# Side-chain requirements for binding a bacterial CBS domain protein

The target is a bacterial CBS domain-containing protein. Its binding site combines a helix bearing Arg96, Leu97, Asn100 and Phe101 with neighbouring strands and loops, including the stretch from Pro81 to Pro90. An 85-residue minibinder meets this surface mainly through its first and third helices.

Target sequence: MPENLRVLEVMMPNFKKIEGTAKISDVLPQMKKDNLNAVLVEPRDKVDVYGILTLKDIARKVIGLNRRLHETHAYEIMSKPVLSIPGDMPVIYAARLMTNFNVSYGMVISSDQVAGLVSLNGIVHHWKDE

Starting binder: SEYEEASKLMIKLIDKVNFKKSSESIEKVFRKIIEKFKKAGPKEKEEIKSLLEVVKEALDYLKKKGINVKVVSKLLKEIDALIRQ

Predicted complex (target, then binder):
């Protein structure tokens, strides 16, 4: 039944949102505490779009550049826009979208709201047709 | 590059459809994608077309689920026209 597997079934429903102005020195401890590899970054206003901040962003754009965590804000290193994926979409189509857009994470939408995050790793982990 | 700009605009397009934004707002983003396509060289045009095929699949799914049917139907026709160039 892998072709019937939907994004809602493989997503991470326990996600967090942060403000773009949040300092990495505050964000990173929260990500570690909750074992989060990625967090959403809130739109600046009602016409803006979501961003996403990953541990990889922090590693590459802060630590790898010897920048100070308390001097760096989420909006400076985040990826934006973040790919939106309907929760009832089959994971085959979601994986195709994510690979063609060259992104590791997508924002899952259900009932006009953010329902969670989906990752390529999460899709593979839940794939049962081995 | 024109491809990179078009790619980000396609993500915004999908976002606006998923959040049921106005037809005017959605059409404005799509016009920007057309402008990037027109400016792109032949190699980038083919890359944009390939990515639009994937976007088309997502939009077709949304239409089948009854989401933004009128604007999505128009987008699907316009995407087909771009791909055929």
């Amino acid at each position: 039944m892998p072709e019937n597997l939907r994004v809602l079934e493989v997503m991470m429903p326990n996600f967090k949102k942060i403000e773009g102005t949040a300092k990495i020195s505050d964000v990173l401890p929260q990500m570690k505490k909750d074992n989060l590899n990625a967090v959403l970054v809130e739109p600046r206003d009602k016409v803006d779009v979501y961003g996403i901040l990953t541990l990889k962003d922090i590693a590459r754009k802060v630590i790898g550049l010897n920048r100070r965590l308390h001097e760096t804000h989420a909006y400076e290193i985040m990826s934006k826009p973040v790919l939106s994926i309907p929760g009832d979409m089959p994971v085959i189509y979601a994986a195709r979208l994510m690979t063609n857009f060259n992104v590791s994470y997508g924002m899952v939408i259900s009932s006009d709201q953010v329902a969670g995050l989906v990752s390529l790793n999460g899709i593979v982990h839940h794939w049962k047709d081995e | 590059s024109e491809y990179e700009e078009a790619s980000k605009l396609m993500i915004k397009l999908i976002d606006k459809v998923n959040f049921k934004k106005s037809s005017e707002s959605i059409e404005k983003v799509f016009r920007k994608i057309i402008e990037k396509f027109k400016k792109a060289g032949p190699k980038e045009k083919e890359e944009i077309k390939s990515l639009l095929e994937v976007v088309k699949e997502a939009l077709d799914y949304l239409k089948k689920k009854g989401i933004n049917v009128k604007v999505v139907s128009k987008l699907l026709k316009e995407i087909d026209a771009l791909i055929r160039q």

All structures here are models, and every gain, loss or neutral effect is computed rather than measured. Each mutant carries two replacements in the binder and is compared with the template, the best design up to that point.

## The third helix against the target helix

The mutant with lysine in place of Leu51 and serine in place of Ala58 is predicted to be a severely compromised binder. Leu51 rests against target Asn100 and Phe101; lysine keeps both contacts and adds hydrogen bonds to Asn100. Serine, like alanine, touches target Leu97. Polar groups may be costly on this largely hydrophobic patch, and binder Lys20 also loses its salt bridge to target Asp112.

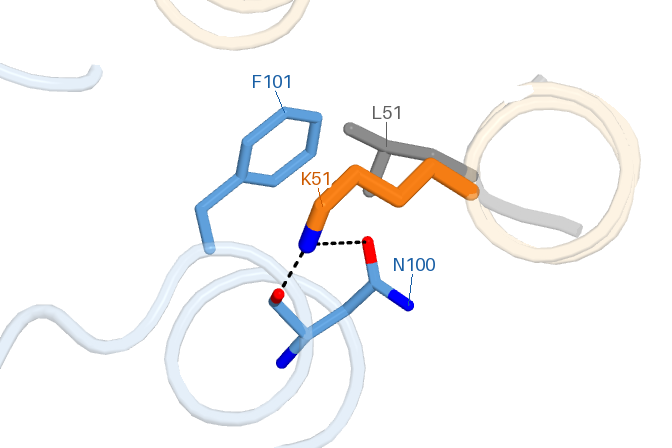
Lysine in place of Leu51 beside target Asn100 and Phe101, with the old side chain gray, the new one orange and target residues blue. These views use one predicted model apiece and draw its polar contacts as dashes; the discussion ignores those that don't recur across predictions.

With phenylalanine in place of Met10 and arginine in place of Glu57, the binder is expected to grip far more loosely than the template. Position 10 still contacts target Phe101. At position 57, a salt bridge to target Arg96 gives way to two neighbouring positive charges, making repulsion a plausible cause.

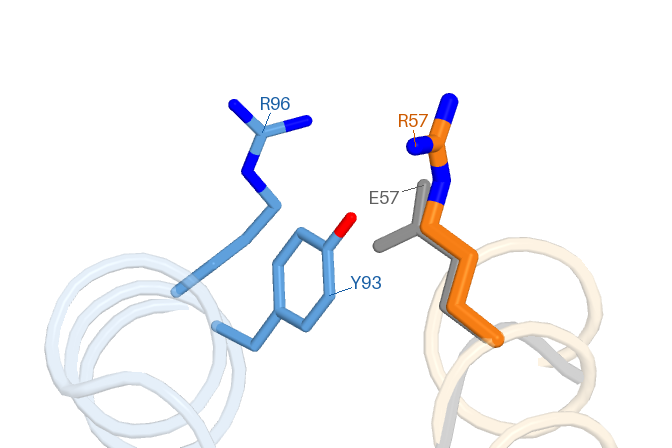
Arginine in place of Glu57, with target Tyr93 and Arg96.

For asparagine in place of Tyr3 and tyrosine in place of Ala58, predicted association is on par with the template. Tyr3 only grazes target Asn100, so little is lost there. Tyr58 reaches beyond target Leu97 to Pro86 and Met89 and hydrogen-bonds to the Ser84 backbone, while binder Asn18 loses its own bond to that backbone. There is evidently room for a large side chain.

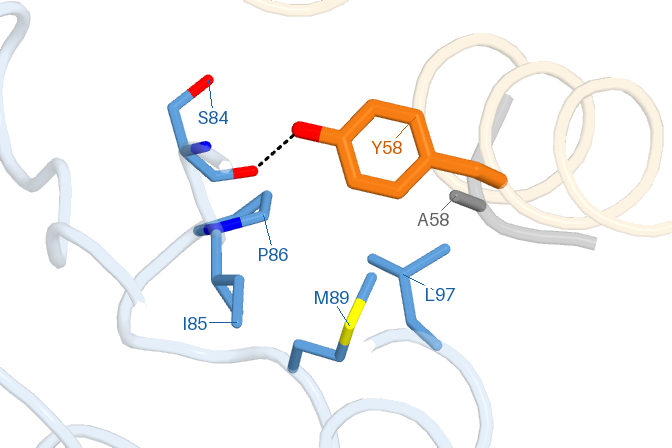
Tyrosine in place of Ala58, with target Ser84, Pro86, Met89 and Leu97.

With aspartate in place of Val54 and phenylalanine in place of Ala58, predicted binding deteriorates sharply. No reliable bound arrangement emerges, so the new contacts are unknown. Since position 58 accepts tyrosine, suspicion falls on aspartate, which would put a charge where valine covers target Leu97 and Asn100.

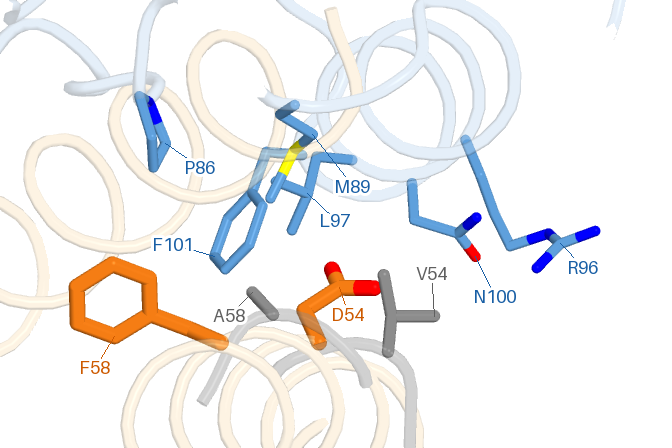
Aspartate in place of Val54 and phenylalanine in place of Ala58, laid onto the template's pose near target Met89, Leu97 and Asn100.

## The first helix and the target's loops

The binder bearing glutamine in place of Asp15 and glutamate in place of Lys38 is predicted to stick better than the template. Asp15 only brushes the target. The longer, neutral glutamine lies against target Val49, Tyr50, Ser84 and Met107 and hydrogen-bonds to the backbones of Tyr50 and Val82. Position 38 makes no lasting contact with either side chain, so glutamine is the likelier contributor. This mutant becomes the template.

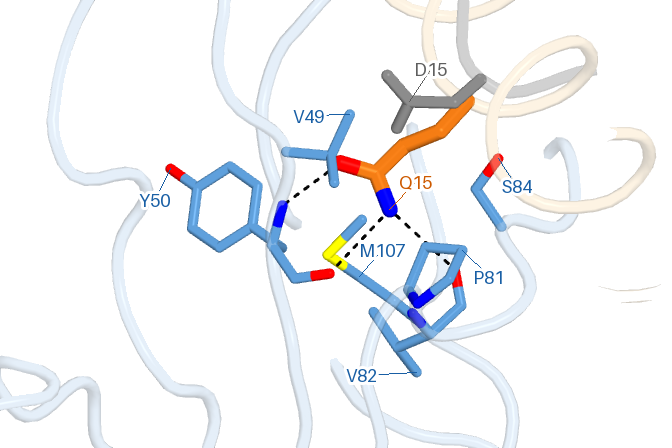
Glutamine in place of Asp15, with target Val49, Tyr50, Val82, Ser84 and Met107.

The mutant with glutamine in place of Tyr3 and glutamate in place of Lys16 is judged a weaker binder in the calculation. In the new template, Lys16 donates a hydrogen bond to the backbone of target Val47, which glutamate cannot do. That loss probably matters more than the glancing contact of Tyr3.

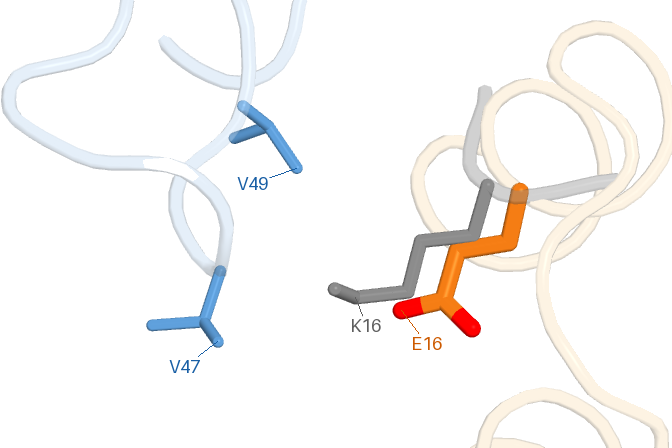
Glutamate in place of Lys16, with target Val47 and Val49.

Histidine in place of Lys12 with valine in place of Ile14 yields a much poorer predicted binder. Position 12 keeps target Val49 but loses Pro81, and the shorter valine no longer reaches target Phe101. The Lys16 hydrogen bond also disappears, suggesting that the first helix sits less snugly.

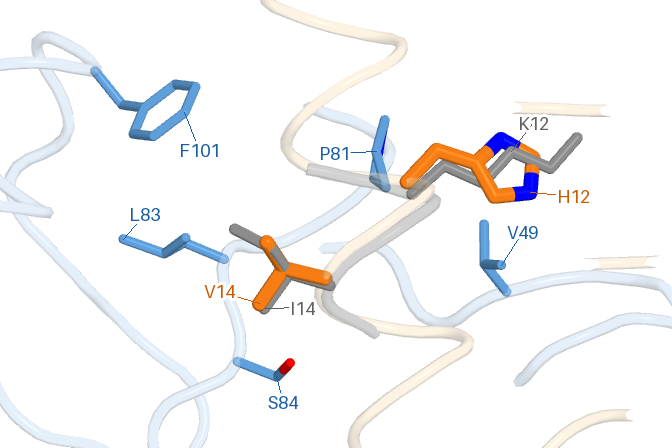
Histidine in place of Lys12 and valine in place of Ile14, with target Val49, Pro81 and Phe101.

## Around target Asp112, Leu97 and Asp88

Once asparagine stands in place of Lys20 and tyrosine in place of Val54, the modelled grip loosens. Asparagine gives up the salt bridge to target Asp112. Tyrosine touches target Arg96 and hydrogen-bonds to Asn100, but abandons Leu97. Either loss could account for the decline.

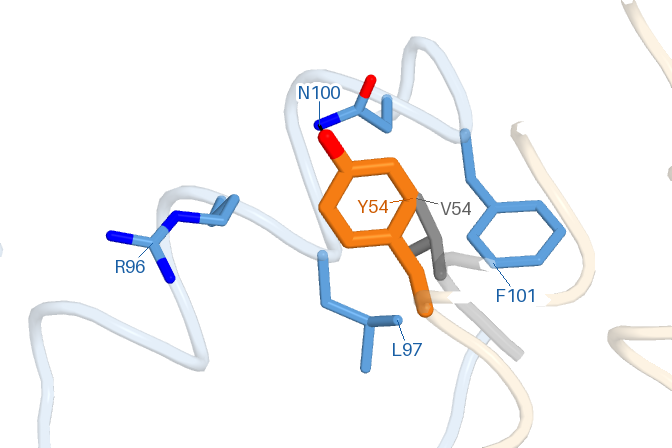
Tyrosine in place of Val54, with target Arg96, Leu97 and Asn100.

With glutamate in place of both Ala58 and Lys65, computed association matches the template. Glu58 lies along target Pro86, Met89 and Leu97, so position 58 tolerates even a charged side chain. Glu65 forfeits lysine's salt bridge to target Asp88, which is either dispensable or offset by those added contacts.

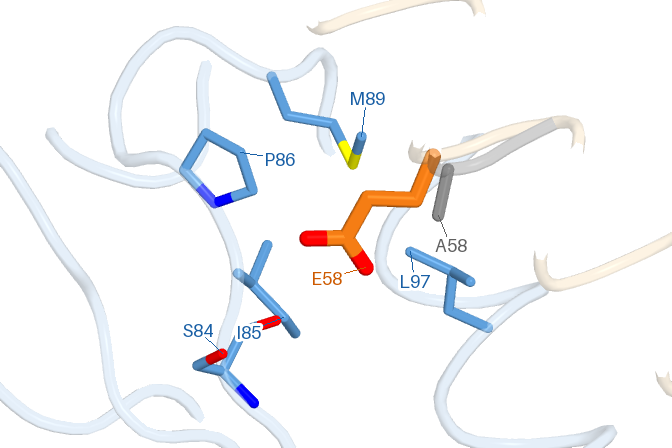
Glutamate in place of Ala58, with target Pro86, Met89 and Leu97.

For alanine in place of Ser7 and phenylalanine in place of Tyr61, predicted binding falls steeply. Ser7 hardly touches the target, whereas Tyr61 lies on target Pro86, Asp88, Met89 and Pro90, hydrogen-bonding to Asp88 and the loop backbone. Phenylalanine lacks the hydroxyl for these bonds; the binder shifts, and the ring ends up at target Phe101. A polar group here seems to hold the binder in register.

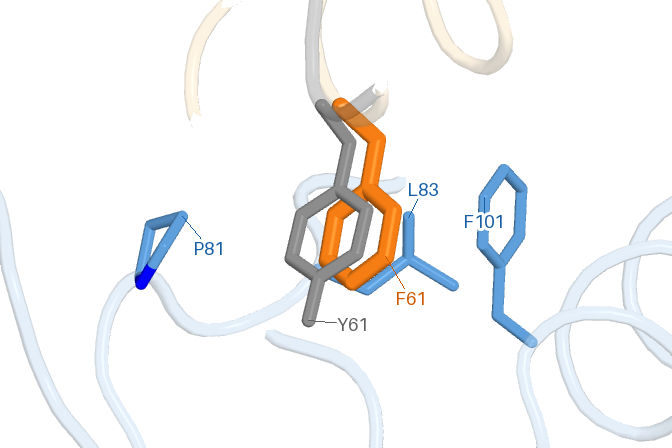
Phenylalanine in place of Tyr61, with the old binder laid onto the new pose, near target Pro81, Leu83 and Phe101.

The binder with leucine in place of Ile11 and histidine in place of Tyr61 is expected to stick better than the template. Leucine retains target Pro81, Leu83 and Phe101 but releases Val82. Histidine loses Pro90 and the backbone bonds, yet keeps a hydrogen bond to target Asp88, consistent with a need for a polar ring. Elsewhere, binder Gln15 gains a backbone hydrogen bond to target Ser84, and binder Glu57 meets target Tyr93. Neither replacement can be credited alone, and both pass into the new template.

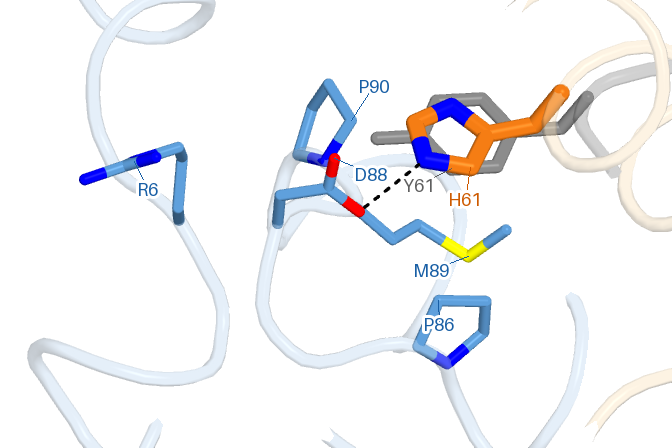
Histidine in place of Tyr61, with target Pro86, Asp88, Met89 and Pro90.

## The Ser84 strand and the flanks of the third helix

The mutant with leucine in place of Ile14 and glutamate in place of Ser50 is rated equivalent to the template in predicted binding. Ile14 now only skims target Leu83 and Ser84. The new leucine's hydrogen bond to Ser84 comes from its backbone, and position 50 stays clear of the target.

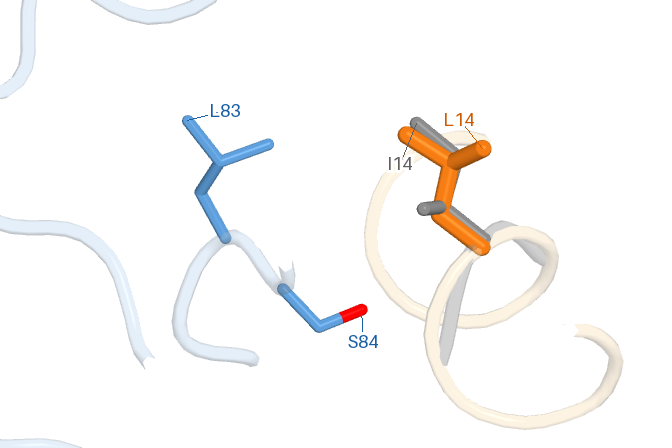
Leucine in place of Ile14, with target Leu83 and Ser84.

Isoleucine in place of Val55 with arginine in place of Lys65 also gives an equivalent predicted binder. Both preserve the existing chemistry: position 55 still touches target Phe101, and position 65 still pairs with target Asp88, although arginine approaches the like charge of target Arg6.

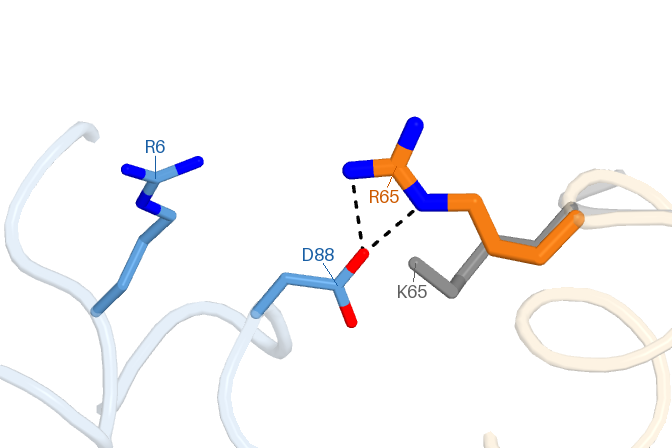
Arginine in place of Lys65, with target Arg6 and Asp88.

With leucine in place of Asn18 and glutamate in place of Ser50, the binder should grip about as tightly as the template, by prediction. Leucine trades a hydrogen bond to target Ser84 for packing along Ser84, Ile85 and Pro86, and keeps Ile109. The exchange appears roughly even, with position 50 again uninvolved.

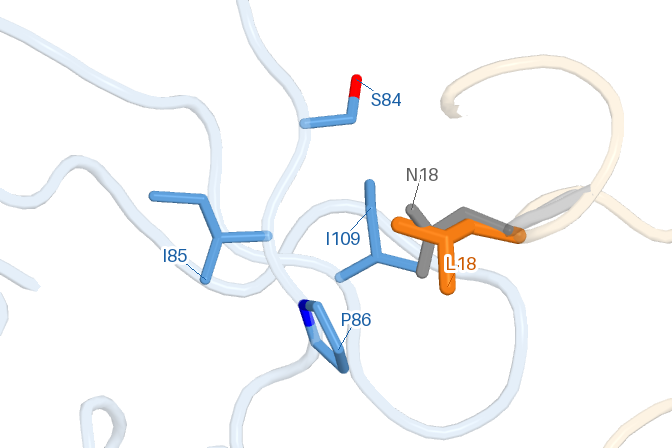
Leucine in place of Asn18, with target Ser84, Ile85, Pro86 and Ile109.

For histidine in place of Ile14 and aspartate in place of Glu57, modelled association is disfavored relative to the template. Histidine makes only slight contact with target Ser84. The shorter aspartate loses both target Tyr93 and the salt bridge to Arg96. The two effects cannot be separated.

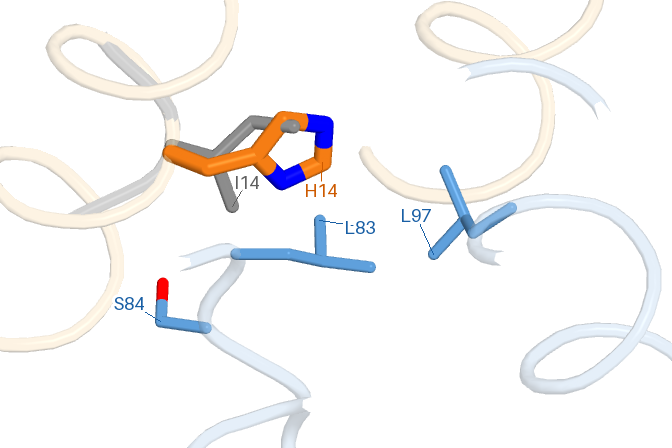
Histidine in place of Ile14, with target Leu83, Ser84 and Leu97.

With proline in place of Glu57 and isoleucine in place of Leu62, predicted binding is essentially unchanged. Isoleucine keeps target Pro86, and proline keeps Tyr93 without any salt bridge. The bridge thus appears dispensable, so its loss alone is unlikely to explain the arginine and aspartate mutants.

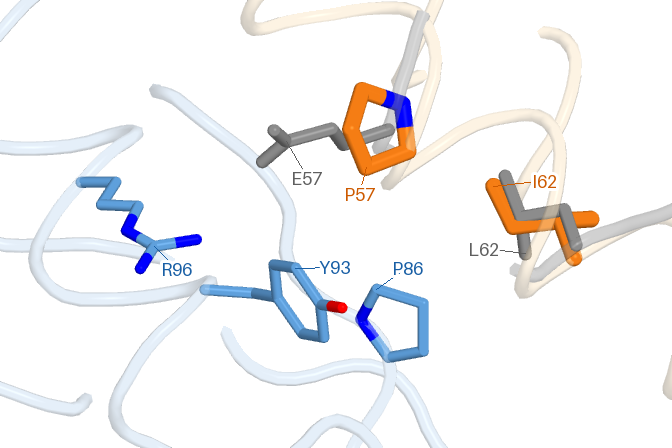
Proline in place of Glu57 and isoleucine in place of Leu62, with target Pro86, Tyr93 and Arg96.

## The assembled interface

The best design carries Leu11, Gln15, Glu38 and His61. It is predicted to bind better than the starting binder, and its interface is modelled with confidence.

Final binder: SEYEEASKLMLKLIQKVNFKKSSESIEKVFRKIIEKFEKAGPKEKEEIKSLLEVVKEALDHLKKKGINVKVVSKLLKEIDALIRQ

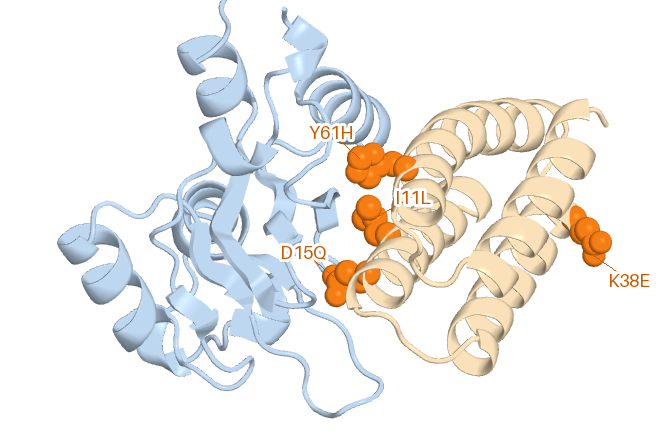
The final complex, with the target pale blue, the binder pale orange and side chains that differ from the start as orange spheres.

The predictions favor hydrophobic binder residues at positions 10, 11, 51, 54 and 55, covering target Leu83, Leu97 and Phe101. Around this core, they favor glutamine at 15 to bond with the target backbone and a hydrogen-bonding ring at 61, histidine or tyrosine, for target Asp88. Lysines at 12, 16 and 20 and isoleucine or leucine at 14 appear worth keeping, while positions 18, 50, 58 and 65 accept varied chemistry. Because every replacement is tested in a pair, individual assignments remain inferences. On that basis, the models argue against charge at 51 or 54, bulk at 54 that forfeits target Leu97, a positive residue at 57 facing target Arg96, and a purely nonpolar ring at 61.